# Fitting a nanobody to the charged strands of an Sm-like protein

The difficulty of this site is that opposite charges and hydrocarbon share one small surface. The target, a putative snRNP Sm-like protein from Desulfurococcaceae, presents β-strands and adjoining loops where arginines and glutamates lie among aliphatic side chains. A charge placed to attract one residue may repel its neighbor, and any polar group that gets buried must make up for the water it loses.

Target sequence: MSSTTPETAHKVLAESLGQIVLVRLRGGKSLRGRLKSYDMHLNIVLDDAEEELEDGTRRRLGTVLIRGENVVMLSPIQ

Starting nanobody: DVQLQESGGGLVQAGGSLRLSCAASGSISNAWSAGWWRQAPGKEREFVARIDAWGDKYLADSVKGRFTISIDSAENTLALQMNRLKPEDTAVYYCFARSVRDYWGQGTQVTVSS

All structures and outcomes here were computed by a prediction model, not measured, and real binding may differ. Residues are numbered sequentially along each chain, with no antibody scheme. Every edit was made in the nanobody, and each variant was compared with its parent, the best design up to that point.

## Asp56Gly and Arg98Glu

Nanobody Asp56, in CDR2, formed a salt bridge with target Arg24. Arg98, in CDR3, paired with target Glu52 and hydrogen-bonded to the backbone of target Gly56, while lying against the like charge of target Arg58. Changing them to glycine and glutamate left the predicted hold far looser than the parent's.

The model could not place this variant reliably. Deleting one ion pair and reversing the charge in another could each have been costly.

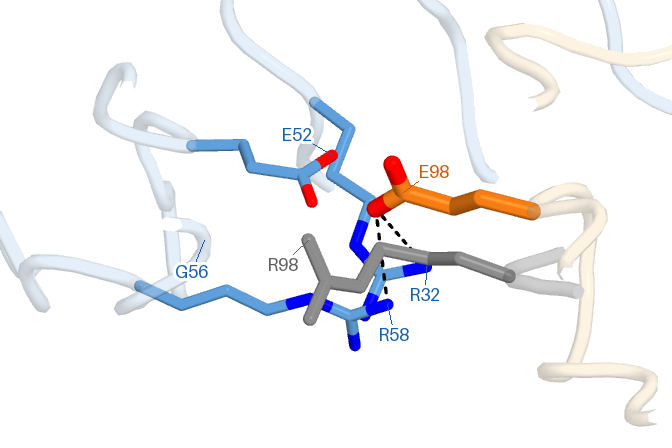
Arg98Glu beside target Arg32, Glu52, Gly56 and Arg58, with the old side chain gray, the new one orange and target residues blue. The close-ups each come from a single predicted structure, whose polar contacts are dashed; a bond that most other predictions lack is treated as absent in the text.

## Asp56Asn

Asparagine kept the shape of the aspartate facing target Arg24 but removed its charge. This yielded a binder predicted to grip less firmly than the parent.

Asn56 only grazed the arginine, and a new contact between nanobody Val100 and target Ile77 did not compensate. The charge itself therefore seemed to matter.

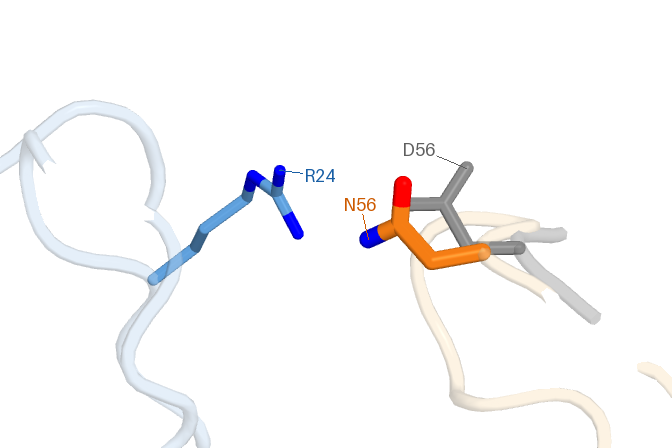
Asp56Asn beside target Arg24.

## Ser99Tyr and Asp102Tyr

In CDR3, the backbone of Ser99 hydrogen-bonded to target Arg32, and Asp102 paired with target Arg58. The modeling suggested that putting tyrosine at both positions greatly loosened binding.

No dependable complex emerged. The rings may have crowded the loop, or the lost salt bridge may have been enough.

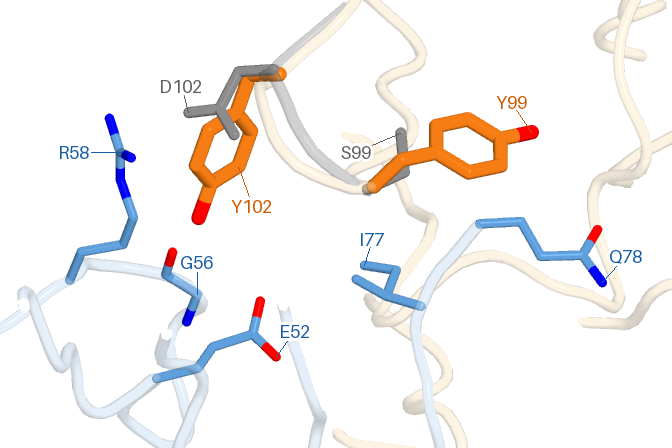
Ser99Tyr and Asp102Tyr laid onto the parent's pose, near target Glu52, Gly56, Arg58, Ile77 and Gln78.

## Trp32Leu

Trp32, in CDR1, lay across target Leu22, Leu31, Arg32, Glu50 and Glu52 and hydrogen-bonded to target Ser30. Replacing it with leucine made predicted binding weaker.

Leucine reached only Leu22 and Glu52. Elsewhere, nanobody Val100 met target Ile77, and nanobody Arg98 came close to the like charge of target Arg32. Hydrophobicity alone apparently could not replace the breadth and hydrogen-bond donor of an indole.

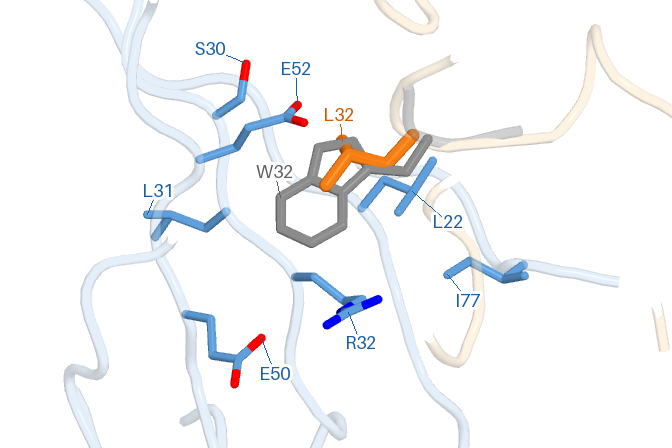
Trp32Leu among target Leu22, Ser30, Leu31, Arg32, Glu50, Glu52 and Ile77.

## Tyr58Arg

Tyr58, in CDR2, rested against target Glu54. Arginine in its place left the computed hold much looser than the parent's.

A salt bridge to the glutamate might have seemed likely, but the model found no convincing arrangement. Repulsion from target Arg24 or nanobody Arg50 is conceivable, though there were no contacts to confirm it.

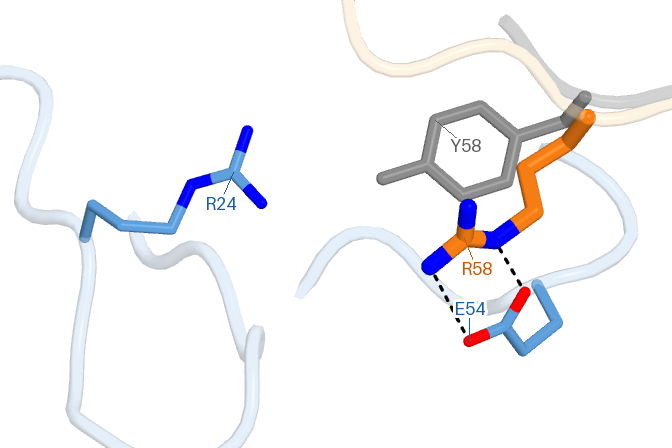
Tyr58Arg with target Arg24 and Glu54.

## Asp56Asn and Asp102Asn

These nanobody aspartates paired with target Arg24 and Arg58, respectively. Converting both to amides gave a binder expected to grip far less firmly.

Its position on the target was uncertain. Since Asp56Asn alone had done less harm to the same parent, the charge on Asp102 probably contributed too.

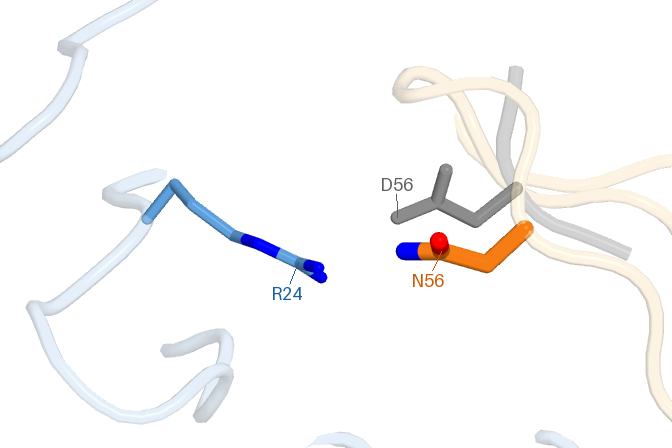
Asp56Asn, from the double edit, facing target Arg24.

## Asp52Asn and Ser99Thr

Asp52, in CDR2, shared target Arg24 with nanobody Asp56, while Ser99 held target Arg32 through its backbone. The modeled complex suggested that asparagine at 52 and threonine at 99 together tightened binding, and this variant became the parent.

Asn52 gave up the salt bridge and only brushed target Arg24 and Glu52. Thr99 kept the backbone bond and met target Ile77. Nanobody Trp32 also reached target Arg58, and Val100 reached target Ile20. Added nonpolar contact or less repulsion from target Glu52 could explain the gain, but neither edit was tested alone.

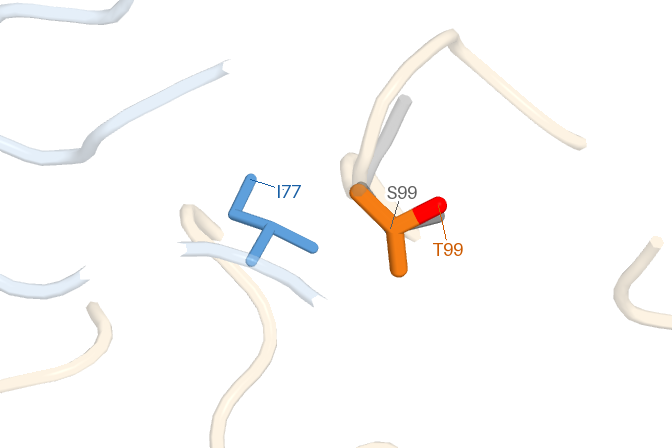
Ser99Thr beside target Ile77.

## Arg101Ser

Arg101, in CDR3, made only glancing contact with target Arg32. Shortening it to serine made no appreciable difference to predicted binding, so the parent was retained.

Serine was equally peripheral, which suggests that the two arginines had hardly been repelling each other.

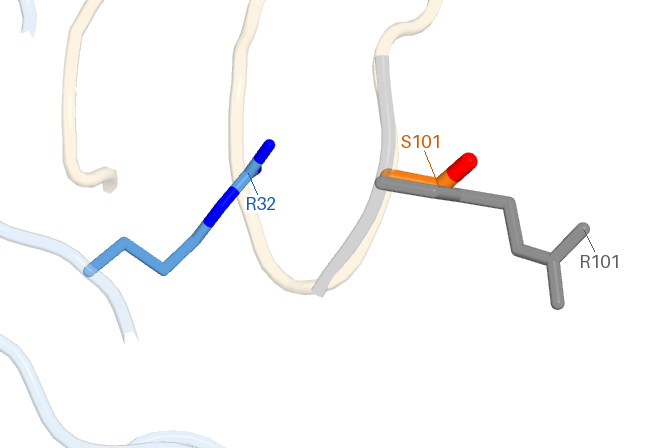
Arg101Ser near target Arg32.

## Trp32Asn

Nanobody Trp32 now covered target Leu22, Ser30 through Arg32, Glu50 through Glu52, and Arg58, still hydrogen-bonding to Ser30. Asparagine here left the predicted hold far looser.

The model no longer settled on a binding mode. An amide can donate a hydrogen bond, but presumably, like leucine, it was too small to cover this surface.

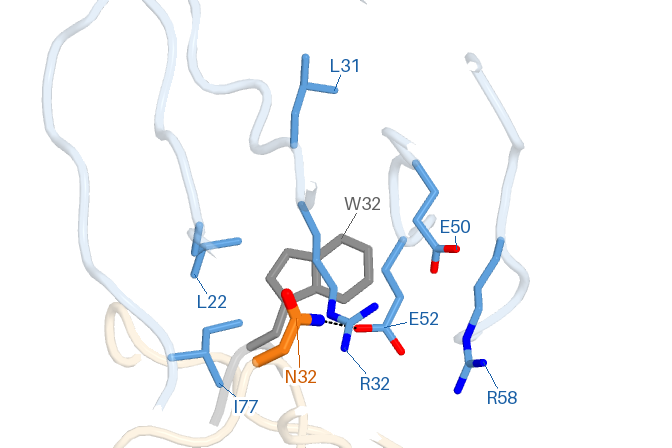
Trp32Asn among target Leu22, Leu31, Arg32, Glu50, Glu52, Arg58 and Ile77.

## Trp54Leu and Asp102Tyr

Trp54, in CDR2, lay over target Leu22, Val23, Arg24 and Ser30, and Asp102 paired with target Arg58. Leucine at 54 with tyrosine at 102 yielded a binder computed to grip much less firmly.

There was no trustworthy structure to inspect. A broad aromatic contact and a salt bridge were removed together, so their costs could not be separated.

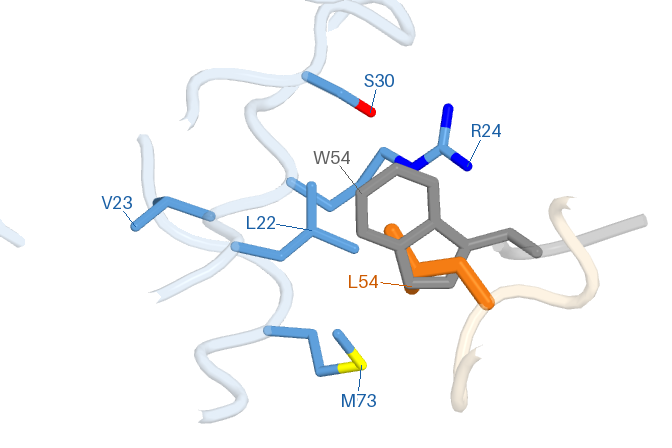
Trp54Leu against target Leu22, Val23, Arg24, Ser30 and Met73.

## Arg98Asn

Nanobody Arg98 still bonded to target Glu52 and the target Gly56 backbone while pressing against target Arg58. The model suggested that asparagine here tightened binding, and the edit was carried forward.

Asn98 lost those bonds and merely skimmed target Arg32 and Arg58. Relief from like-charge repulsion probably outweighed the loss, especially as nanobody Arg50 also paired with target Glu52.

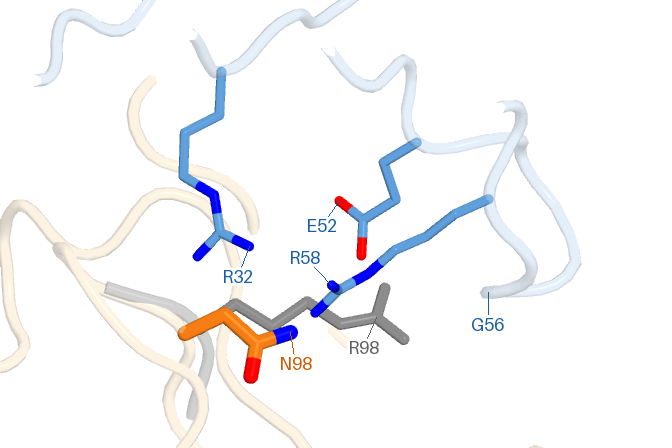
Arg98Asn among target Arg32, Glu52, Gly56 and Arg58.

## Tyr58Asn

The nanobody tyrosine resting on target Glu54 was exchanged for a small, neutral amide. This made predicted binding stronger, and the variant became the parent.

Asn58 still touched the glutamate, while nanobody Arg50 lost its contact with that residue and its hydrogen bond to the target Leu53 backbone. These changes do not explain the gain, although the ring was evidently dispensable.

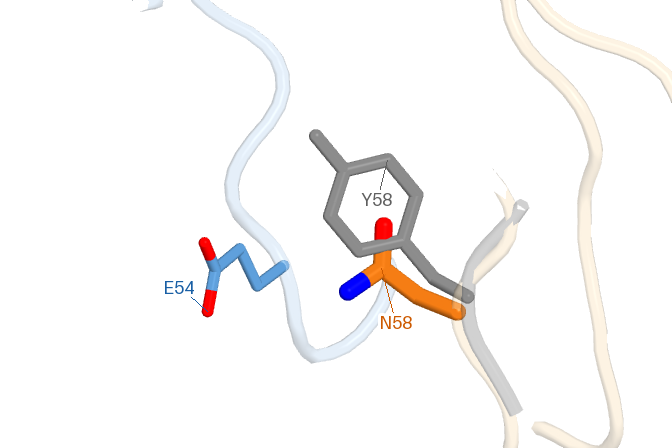
Tyr58Asn beside target Glu54.

## Arg101Ser on the updated parent

Nanobody Arg101 still lay at the fringe of target Arg32. Serine left the computed hold about as it was, and the edit was not kept.

The contact remained marginal, so the intervening edits did not appear to have given this side chain a role.

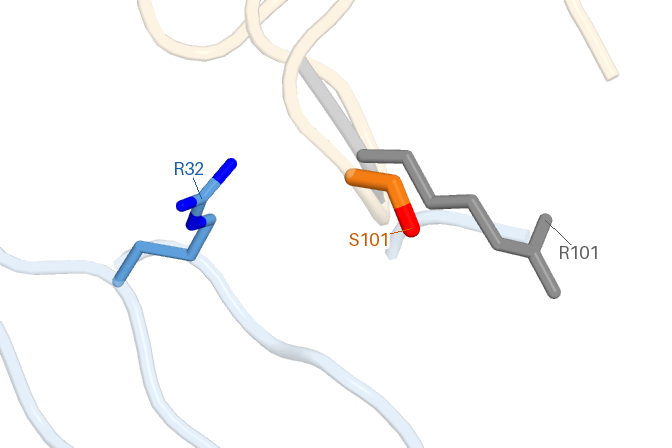
Arg101Ser in the updated parent, near target Arg32.

## Asp56Met and Asn98Ser

Nanobody Asp56 paired with target Arg24, while Asn98 lightly touched target Arg32 and Arg58. Methionine at 56 with serine at 98 gave a binder predicted to grip far less firmly.

Ser98 gained a hydrogen bond to target Arg58, but Met56 scarcely reached target Arg24. Given the earlier result with Asp56Asn, the lost salt bridge was the likelier cause, though serine may have contributed.

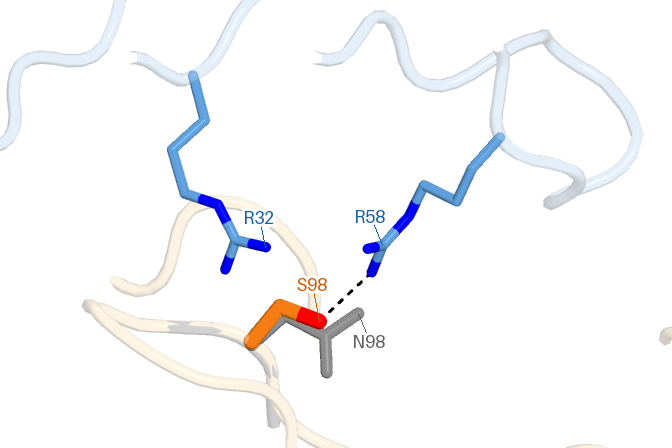
Asn98Ser with target Arg32 and Arg58.

## Asp56Asn and Thr99Ile

This variant neutralized the nanobody's partner for target Arg24 and enlarged Thr99, whose backbone bonded to target Arg32. The modeling suggested that the pair greatly loosened binding.

No reliable placement was found. Isoleucine may have been too bulky beside target Ile77, but it was only tested alongside an edit that was already unfavorable.

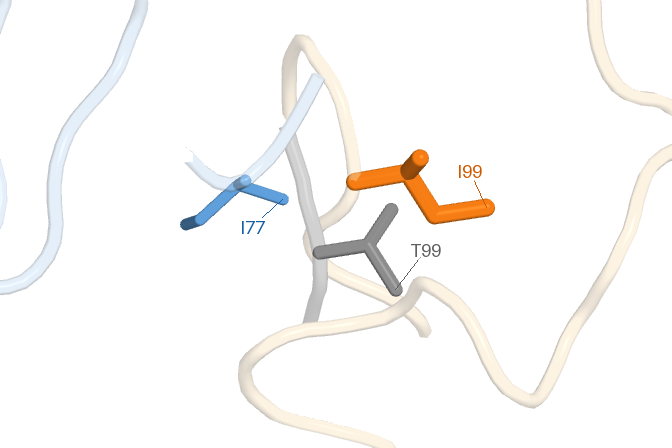
Thr99Ile near target Ile77.

## Asp56Phe and Asn58Leu

In CDR2, Asp56 paired with target Arg24 and Asn58 rested on target Glu54. Replacing them with phenylalanine and leucine made predicted binding much weaker.

The model could not dock this variant with confidence. Phenyl rings can stack on arginine, but hydrophobic groups were probably a poor exchange for polar ones facing these charges.

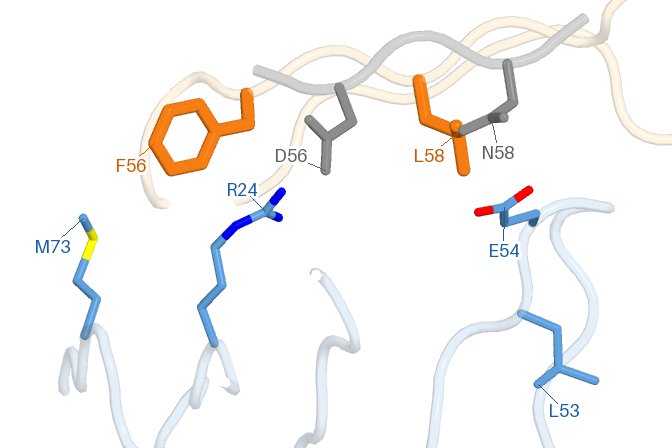
Asp56Phe and Asn58Leu with target Arg24, Leu53, Glu54 and Met73.

## Asn98Tyr and Arg101Ser

In CDR3, Asn98 skimmed target Arg32 and Arg58, and Arg101 grazed target Arg32. Tyrosine at 98 with serine at 101 left the predicted hold tighter, and both edits were kept.

Tyr98 lay against target Arg58, which nanobody Trp32 no longer touched, while Ser101 stayed peripheral. Because Arg101Ser alone had been neutral on this same parent, tyrosine probably supplied the gain. Its ring can accommodate a guanidinium group without bringing a competing charge.

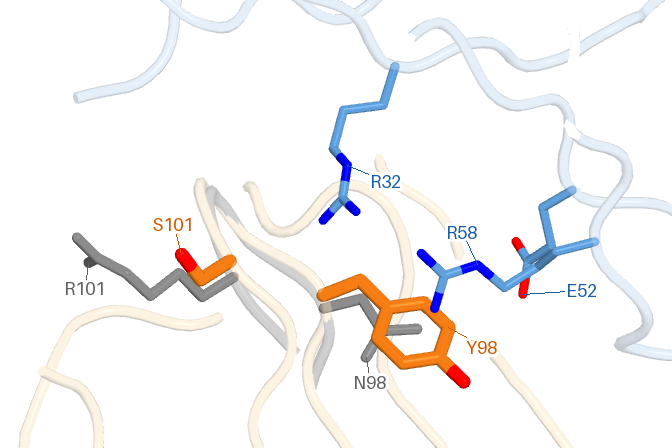
Asn98Tyr and Arg101Ser with target Arg32, Glu52 and Arg58.

## Ser33Arg and Arg50Asn

Target Glu52 accepted a hydrogen bond from Ser33 in CDR1 and formed a salt bridge with Arg50 in CDR2. Arginine at 33 with asparagine at 50 yielded a binder expected to grip far less firmly, so the parent stood.

Arg33 took over the salt bridge and bonded to target Ser30, while Asn50 hydrogen-bonded to target Glu52. Nanobody Trp54 lost its hydrogen bond to target Ser30 and its contact with target Val23, though it now leaned on Ser30. Trp32 lost packing against that serine and regained target Arg58. Moving the charge may thus have unsettled both tryptophans.

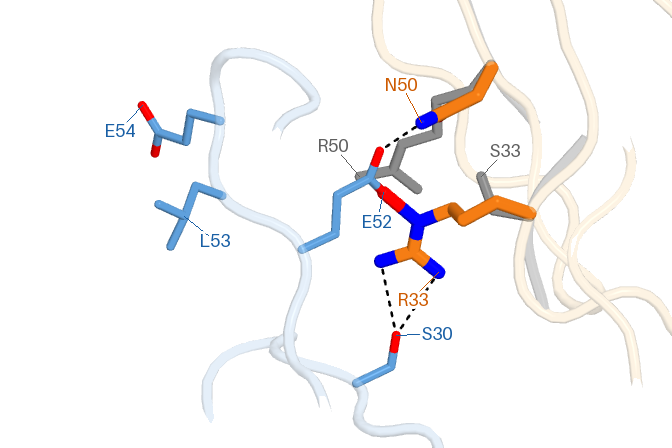
Ser33Arg and Arg50Asn with target Ser30, Glu52, Leu53 and Glu54.

## The resulting nanobody

The best design carried Asp52Asn, Tyr58Asn, Arg98Tyr, Ser99Thr and Arg101Ser. It was predicted to bind far better than the starting nanobody, with a confidently modeled interface.

Final sequence: DVQLQESGGGLVQAGGSLRLSCAASGSISNAWSAGWWRQAPGKEREFVARINAWGDKNLADSVKGRFTISIDSAENTLALQMNRLKPEDTAVYYCFAYTVSDYWGQGTQVTVSS

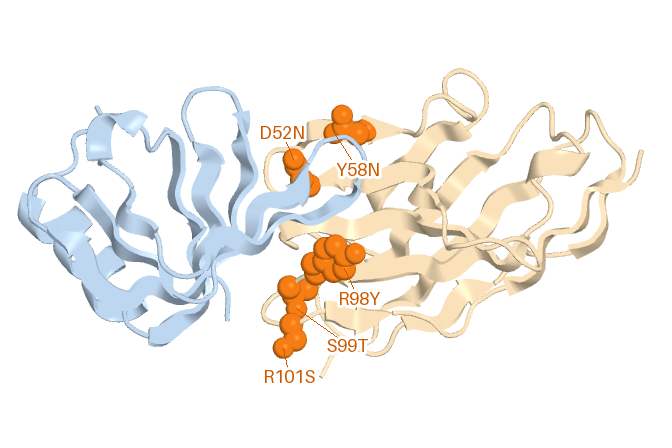
The final complex, with the target pale blue, the nanobody pale orange and side chains that differ from the start as orange spheres.

## What this target wants

The predictions favor broad aromatic cover around target Leu22 and Ser30, supplied by nanobody Trp32 and Trp54. The evidence is strongest for Trp32, where both smaller replacements fared worse on their own.

They also favor well-placed countercharges: Asp56 for target Arg24, Asp102 for target Arg32 and Arg58, and Arg50, supported by Ser33, for target Glu52. Every variant that replaced Asp56 or Asp102 was predicted to bind more weakly, although Asp102 was never changed alone.

Elsewhere the model prefers neutral side chains: tyrosine at 98 against target Arg58, and a small amide at 58 beside target Glu54. Asn52 and Thr99 were favored as a pair, with the backbone at 99 holding target Arg32. Nanobody Val100 covered target Ile20, Ile77 and Gln78, and framework Trp37 and Phe47 met the target loop around Gly56, but none of these was varied. Position 101 tolerated arginine or serine.

The predictions argue against shrinking the tryptophans, removing or relocating the anchoring charges, and placing arginine at 58 or 98. On this surface, a salt bridge appears worth keeping only when the neighboring charges suit it too.